Q: What surface of the target does the binder cover?

A: It lies across a beta sheet and an adjoining helix and tail of DIP1286, a UPF0237 protein from Corynebacterium diphtheriae. All structures and binding outcomes here are computed predictions, not assay measurements.

Q: The target sequence is: MFAIISVTGADHTGIIAAVATKCADLGVNINNVSQTIMDGYFTMILHVSFDDSATDIATIQESMADVEKDQNLVIRIQSQAIFDAMNII

The starting design, a 76-residue minibinder, is: SSEEKELIKMLEKYRKETKKLFKKAKTKQEKKFAKFILANINYDIENPDEGMSVEAEEKYILSLIKFLKIMIKKNQ

Each candidate makes swaps in the working design, the best binder so far. Tell me if D44W compromises binding.

A: No, predicted binding is intact, though no better, so the swap is dropped. Asp44, in binder helix 2, forms a salt bridge with target Arg76, while tryptophan finds no steady partner. That bridge seems dispensable, although contacts gained elsewhere may compensate.

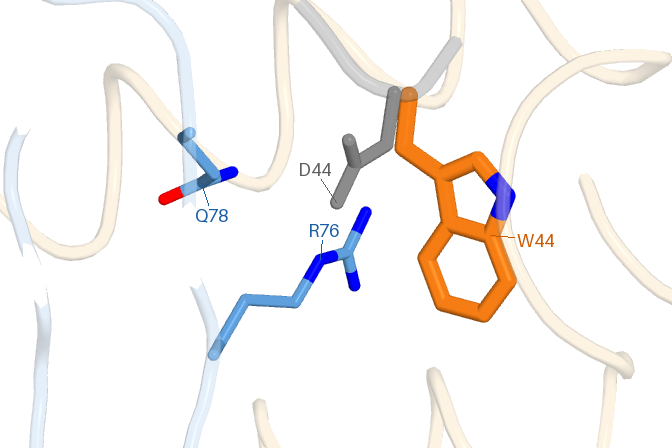
D44W is shown with the old side chain gray, the new one orange, and target Arg76 and Gln78 blue. Each close-up shows one of several predicted models, with close polar atoms joined by dashes; some don't hold up in repeat predictions, and the text doesn't count them.

Q: Does the L38M, M52Y, I70N candidate bind more tightly than the working design?

A: No, less tightly in the prediction, and it is discarded. Originally, binder Leu38 rests on target Ile89, loop residue Met52 on target Arg76, and helix 3's Ile70 on target Met38, Asp39 and Tyr41. The candidate cannot be placed reliably, so its contacts offer no explanation.

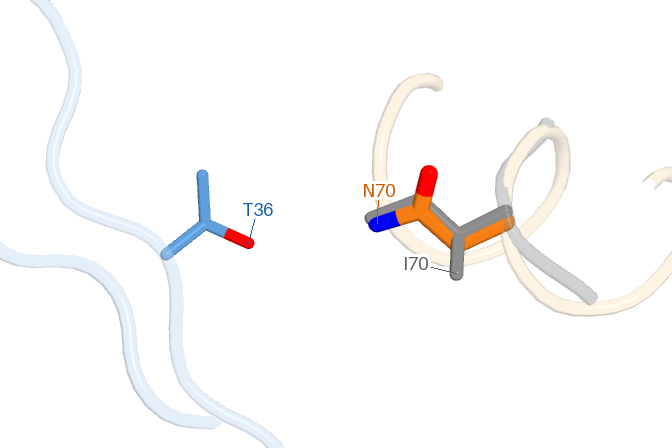
I70N appears near target Thr36, with the old binder overlaid on the new pose.

Q: Estimate whether A39G, D44Q, M52L and F67M together improve, impair or maintain binding.

A: They likely improve it greatly, and this becomes the working design. Binder Leu52 keeps methionine's contact with target Arg76 and adds Gln61. In helix 3, Met67 keeps phenylalanine's contacts with target Thr36, Tyr41 and Thr43 but leaves Met38. Binder Gly39 gives up packing on target Met86, and Gln44 replaces the salt bridge with a glancing contact. Better nonpolar fit may explain the gain, but no swap can be singled out.

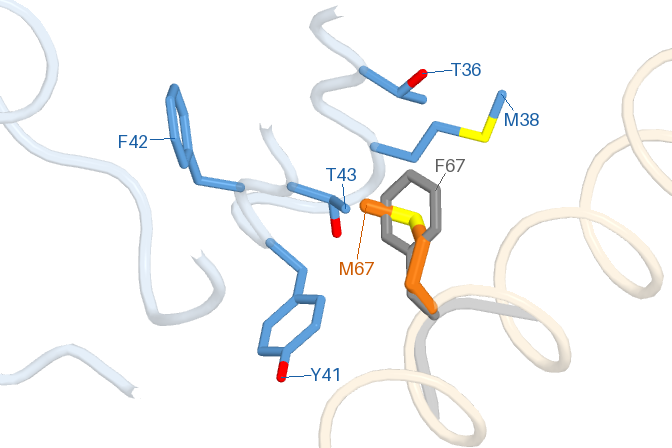
F67M is shown among target Thr36, Met38, Tyr41, Phe42 and Thr43.

Q: Tell me if going back with G39A compromises binding.

A: No, modelled binding is about the same, and Gly39 stays. Glycine skims Ile82 and Ala85 on the target helix, whereas alanine's methyl meets its Phe83 and Met86. Either small residue seems to fit.

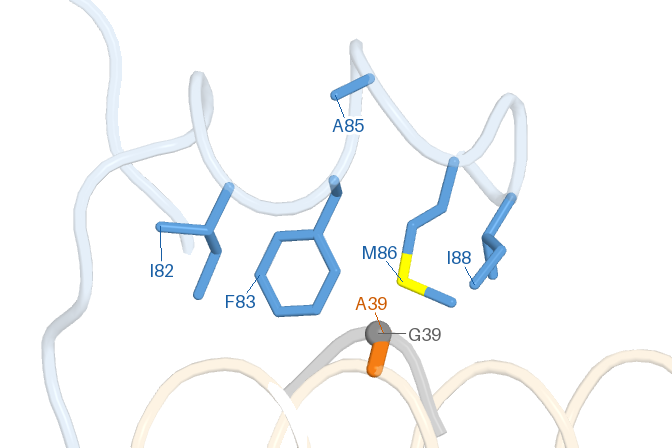
G39A faces target Ile82, Phe83, Ala85 and Met86.

Q: Does the E46K candidate bind more tightly?

A: No, about as tightly by prediction, so it is not kept. Neither side chain at this helix 2 position holds on to the target, which may be why reversing the charge matters little.

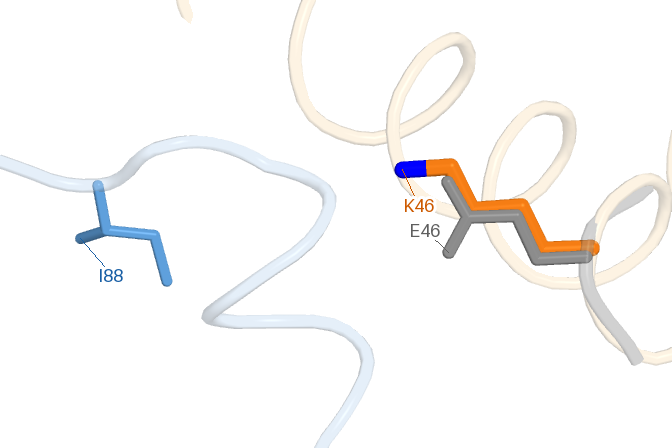
E46K is drawn with target Ile88.

Q: Estimate the effect of S2N, Q29K and N40T.

A: They likely maintain binding, and the working design stands. Binder position 2 has no lasting target contact. In helix 2, Lys29 preserves the hydrogen bond to target Thr36, and Thr40 the one to target Gln78, so polar groups apparently stand in for each other.

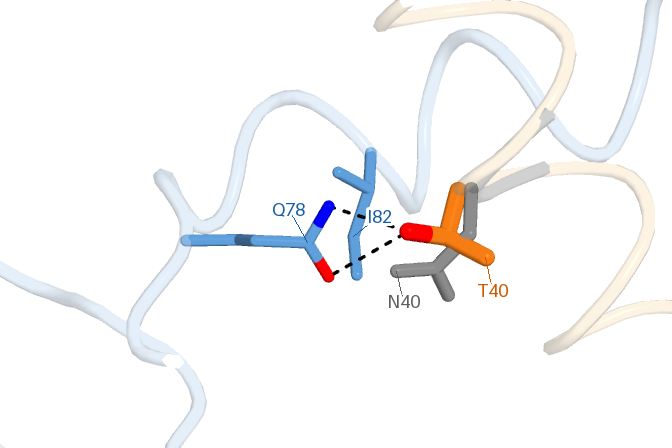
N40T sits beside target Gln78 and Ile82.

Q: Tell me if F22Y compromises binding.

A: It doesn't; it slightly strengthens predicted binding and is carried forward. Neither ring at this helix 1 position steadily touches the target, so contacts don't explain the gain.

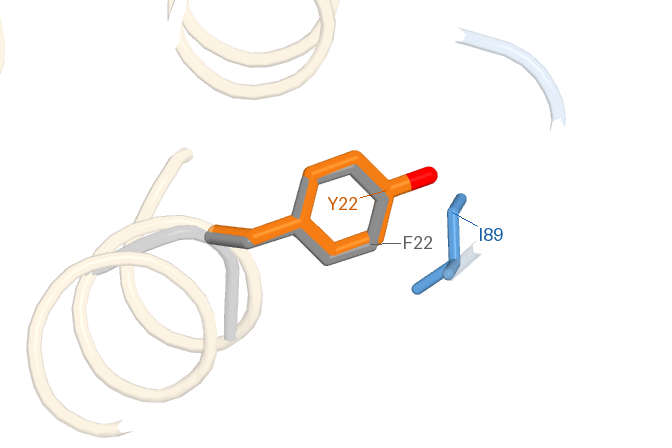
F22Y is shown with target Ile89.

Q: Does the K35F, Y43M, Y60L candidate bind more tightly?

A: No, it is predicted to bind far less tightly and is dropped. In the working design, Lys35 leans on target Ile89, and Tyr43 on target Ala81 and Ile82. Helix 3's Tyr60 covers target Ser6, Val74 and Arg76 and hydrogen-bonds to Ser6 and Gln78. Losing the aromatic rings may be costly, but no trustworthy pose emerges to show it.

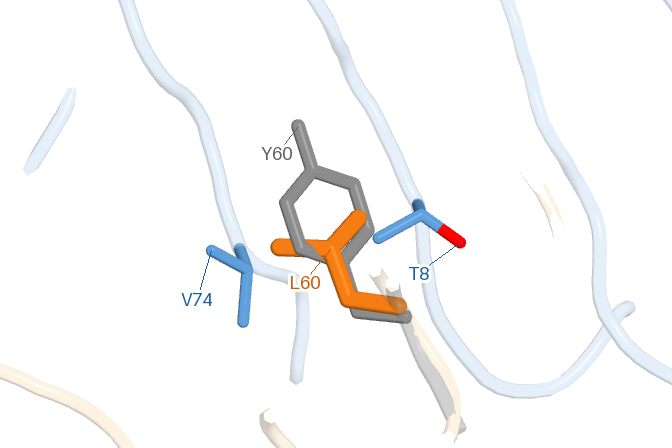
Y60L appears near target Thr8 and Val74, with the old binder overlaid on the new pose.

Q: Would you expect G39A with Q44M to improve, impair or maintain binding?

A: The pair likely maintains it, and neither is kept. Binder Ala39 reaches target Phe83 where glycine only grazes that helix, while binder Phe36 loses target Ile82 and Met86. Binder Met44, like glutamine, just brushes target Arg76 and Gln78, suggesting a tolerant position.

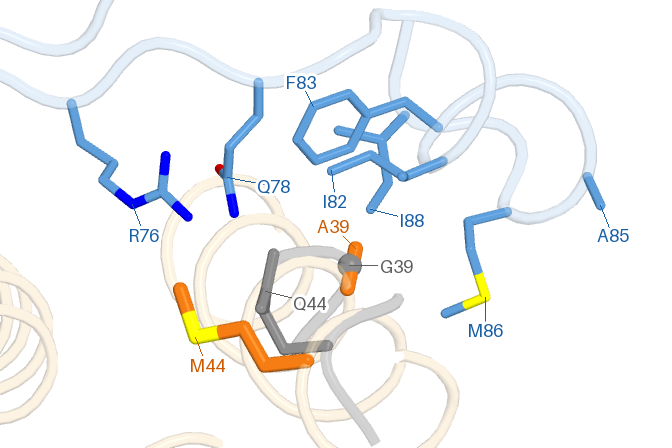
G39A and Q44M are shown with target residues including Arg76, Gln78 and Phe83.

Q: Tell me if N42F, Y43N, Y60Q and S63H compromise binding.

A: Yes, predicted binding is severely compromised, so all are discarded. Binder Phe42 trades asparagine's hydrogen bonds to the target backbone at Ala85 and Ile88 for packing on Met86 and Ile89. Binder Asn43 loses tyrosine's hold on the target helix, and Gln60 still bonds to target Ser6 but leaves Arg76. Binder His63 lacks serine's hydrogen bonds to target Thr8 and Tyr41. The whole binder shifts, so the blame cannot be divided.

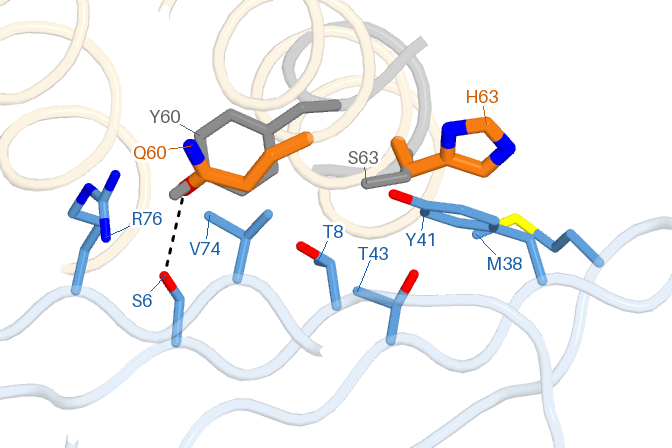
Y60Q and S63H appear near target Ser6, Thr8, Tyr41 and Val74, with the old binder overlaid on the new pose.

Q: Does the G39A, N40S candidate bind more tightly?

A: No, about as tightly in the model, and it is set aside. Binder Ala39 settles against target Ala85 and Met86, which glycine only skims. Binder Ser40 retains asparagine's hydrogen bond to target Gln78, so a shorter polar side chain seems sufficient.

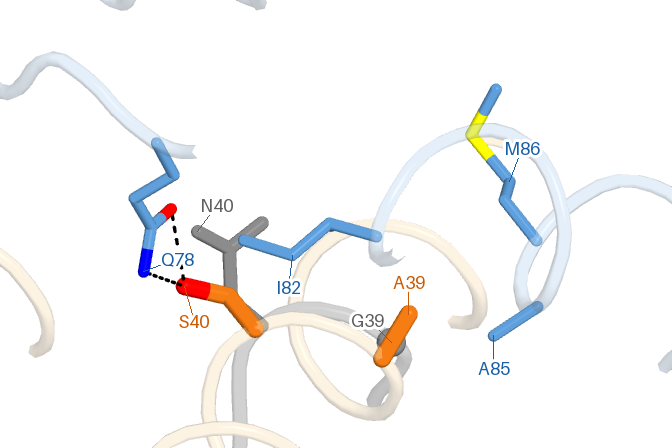
G39A and N40S face target Gln78, Ile82, Ala85 and Met86.

Q: Estimate what Q29K, G51A and Y60F do to binding.

A: They likely improve it, and all join the working design. Binder positions 29 and 51 remain in only faint contact with target Thr36 and Arg76, respectively. Binder Phe60 loses tyrosine's hydrogen bonds but still covers target Ser6, Val74 and Arg76. The ring thus seems to matter more than the hydroxyl, though the gain belongs to the set.

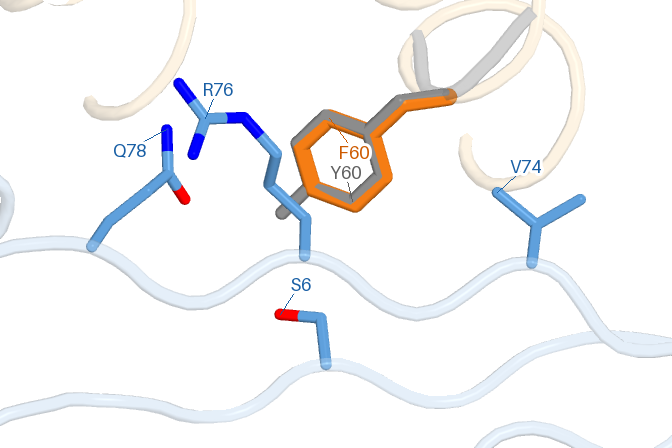
Y60F lies over target Ser6, Val74, Arg76 and Gln78.

Q: Tell me if E4D, K32D and F33H compromise binding.

A: No, computed binding is intact, but without a gain they are dropped. Binder position 4 has no steady partner, and Asp32 loses only lysine's light touch on target Met86. Binder Phe33 packs against target Thr43 and Ile45, whereas histidine merely grazes Thr43. New packing by binder Lys35 and Tyr43 may offset that.

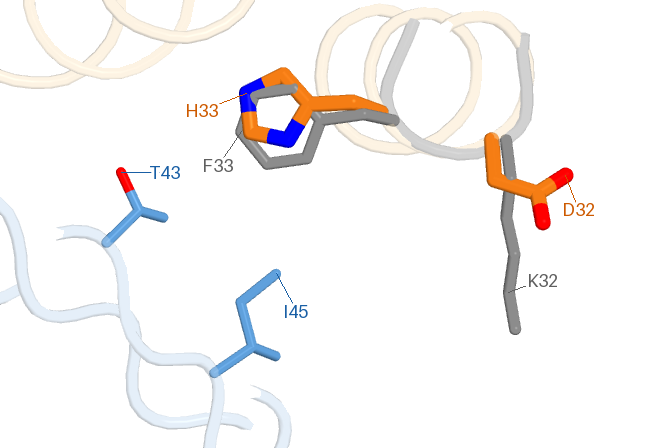
F33H and K32D are drawn with target Thr43 and Ile45.

Q: Does the candidate with N40T alone bind more tightly?

A: Yes, slightly more tightly by prediction, and Thr40 is kept. Asparagine's hydrogen bond to target Gln78 gives way to light contact with Gln78 and Ile82. That doesn't readily explain a gain, and the earlier combination containing this swap is neutral, so the benefit may depend on context.

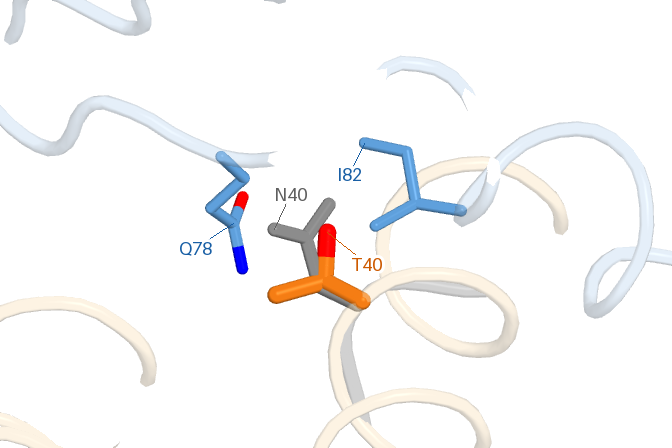
N40T is shown next to target Gln78 and Ile82.

Q: Estimate whether L7K, G39A, L52E and F60Y improve, impair or maintain binding.

A: They likely impair it greatly, and none is retained. Binder position 7 stays off the interface, Ala39 adds packing on the target helix, and Tyr60 regains hydrogen bonds to target Ser6 and Gln78. However, binder Glu52 hardly reaches target Gln61 and Arg76, where leucine packs, and binder Ser63 loses contacts with target Thr8 and Tyr41. Lost packing may outweigh the added bonds.

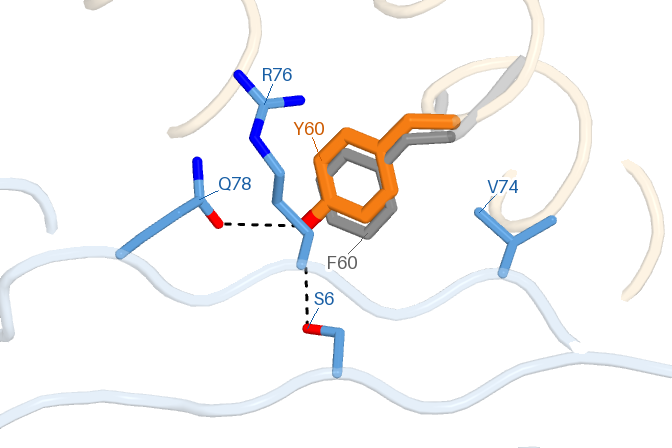
F60Y is drawn against target Ser6, Val74, Arg76 and Gln78.

Q: Tell me if R15K, K29Q, T40N and M67I compromise binding.

A: Yes, modelled binding falls sharply, and the working design stands. Binder positions 15 and 29 have little or no target contact, and Asn40 restores the hydrogen bond to target Gln78. Binder Ile67 gains target Thr8 but loses methionine's contacts with Thr36 and Phe42. Branched isoleucine may fit this patch of sheet less well than flexible methionine, though that swap is not isolated.

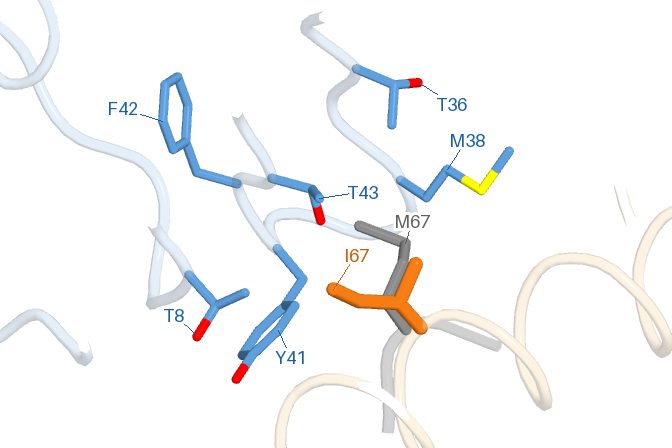
M67I sits among target Thr8, Thr36, Tyr41, Phe42 and Thr43.

Q: Does the S2K, G39A, L52E candidate bind more tightly?

A: No, less tightly in the prediction, so it is dropped. Binder position 2 remains without a partner, Ala39 meets target Phe83 and Met86, and binder Glu52 loses leucine's hold on target Gln61 and Arg76. Since G39A alone is neutral in an earlier design, L52E is the likeliest cause: its charge forms no steady salt bridge to replace the packing.

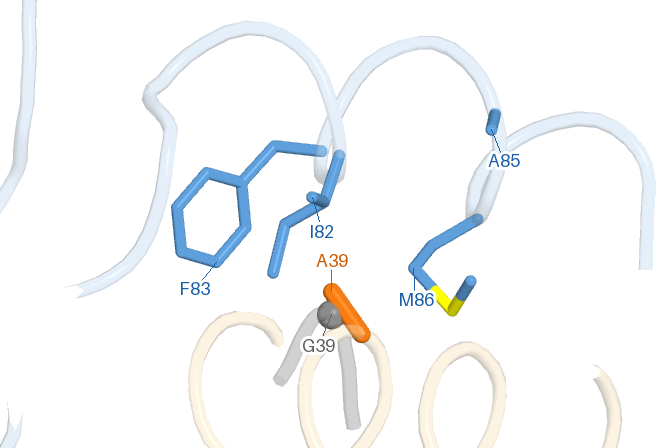
G39A is shown beside target Ile82, Phe83, Ala85 and Met86.

Q: What is your estimate for M71Y?

A: It likely impairs binding, so Met71 stays. In helix 3, methionine rests on target Met38. Tyrosine keeps that contact and adds packing and a hydrogen bond with target Thr36, while binder Met67 loses target Phe42. The bulky ring may disturb its neighbour, but the contacts don't clearly explain the loss.

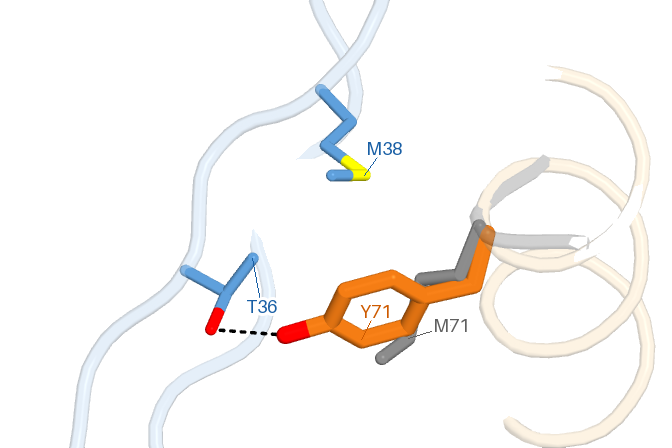
M71Y appears with target Thr36 and Met38.

Q: Tell me if E12K with N75S compromises binding.

A: It doesn't; predicted binding strengthens slightly, and both swaps are kept. These positions, in binder helices 1 and 3, have no steady target contact before or after. Binder Gln44 gains a hydrogen bond to target Arg76, so any effect is probably indirect.

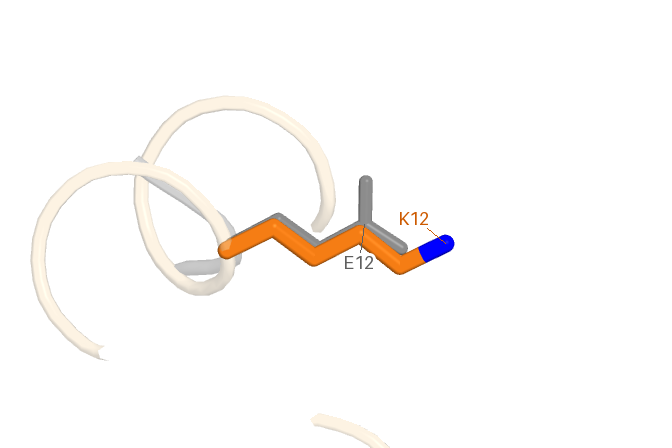
E12K is shown with no target residue close enough to draw.

Q: Which design is best overall?

A: This last one, predicted to bind far better than the start, with a confidently modelled interface. It carries E12K, F22Y, Q29K, A39G, N40T, D44Q, G51A, M52L, Y60F, F67M and N75S.

Its sequence is: SSEEKELIKMLKKYRKETKKLYKKAKTKKEKKFAKFILGTINYQIENPDEALSVEAEEKFILSLIKMLKIMIKKSQ

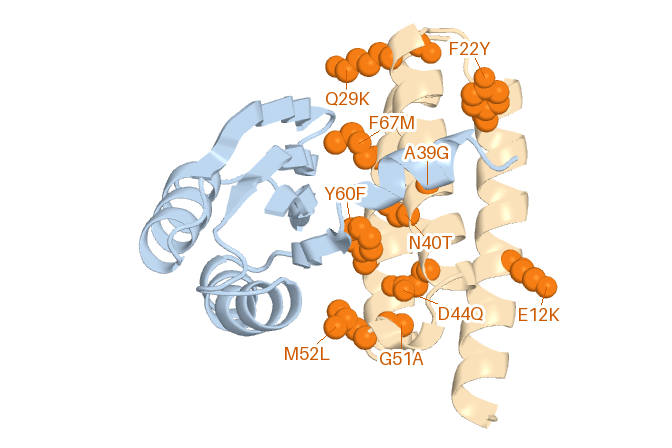
The final complex shows the target pale blue, the binder pale orange, and side chains that differ from the start as orange spheres.

Q: What does this target want from a binder?

A: The predictions favor nonpolar packing across the sheet: an aromatic Phe60 over target Ser6, Val74 and Arg76, Leu52 against target Gln61 and Arg76, flexible Met67 by target Thr36 and Tyr41, and Ile70 and Met71 on target Met38. The binder's Phe36 and Tyr43 rings cover the target helix. Small polar residues supply hydrogen bonds, from binder Asn42 to the target backbone and binder Ser63 to target Thr8. Binder positions 39 and 40 suit small side chains, while 44 is permissive.

The predictions disfavor tyrosine at binder position 71. With less certainty, because those swaps come in groups, they also disfavor glutamate at 52, isoleucine at 67, and removing the rings at 43 and 60 together. Here, an added hydrogen bond is no guarantee of better predicted binding.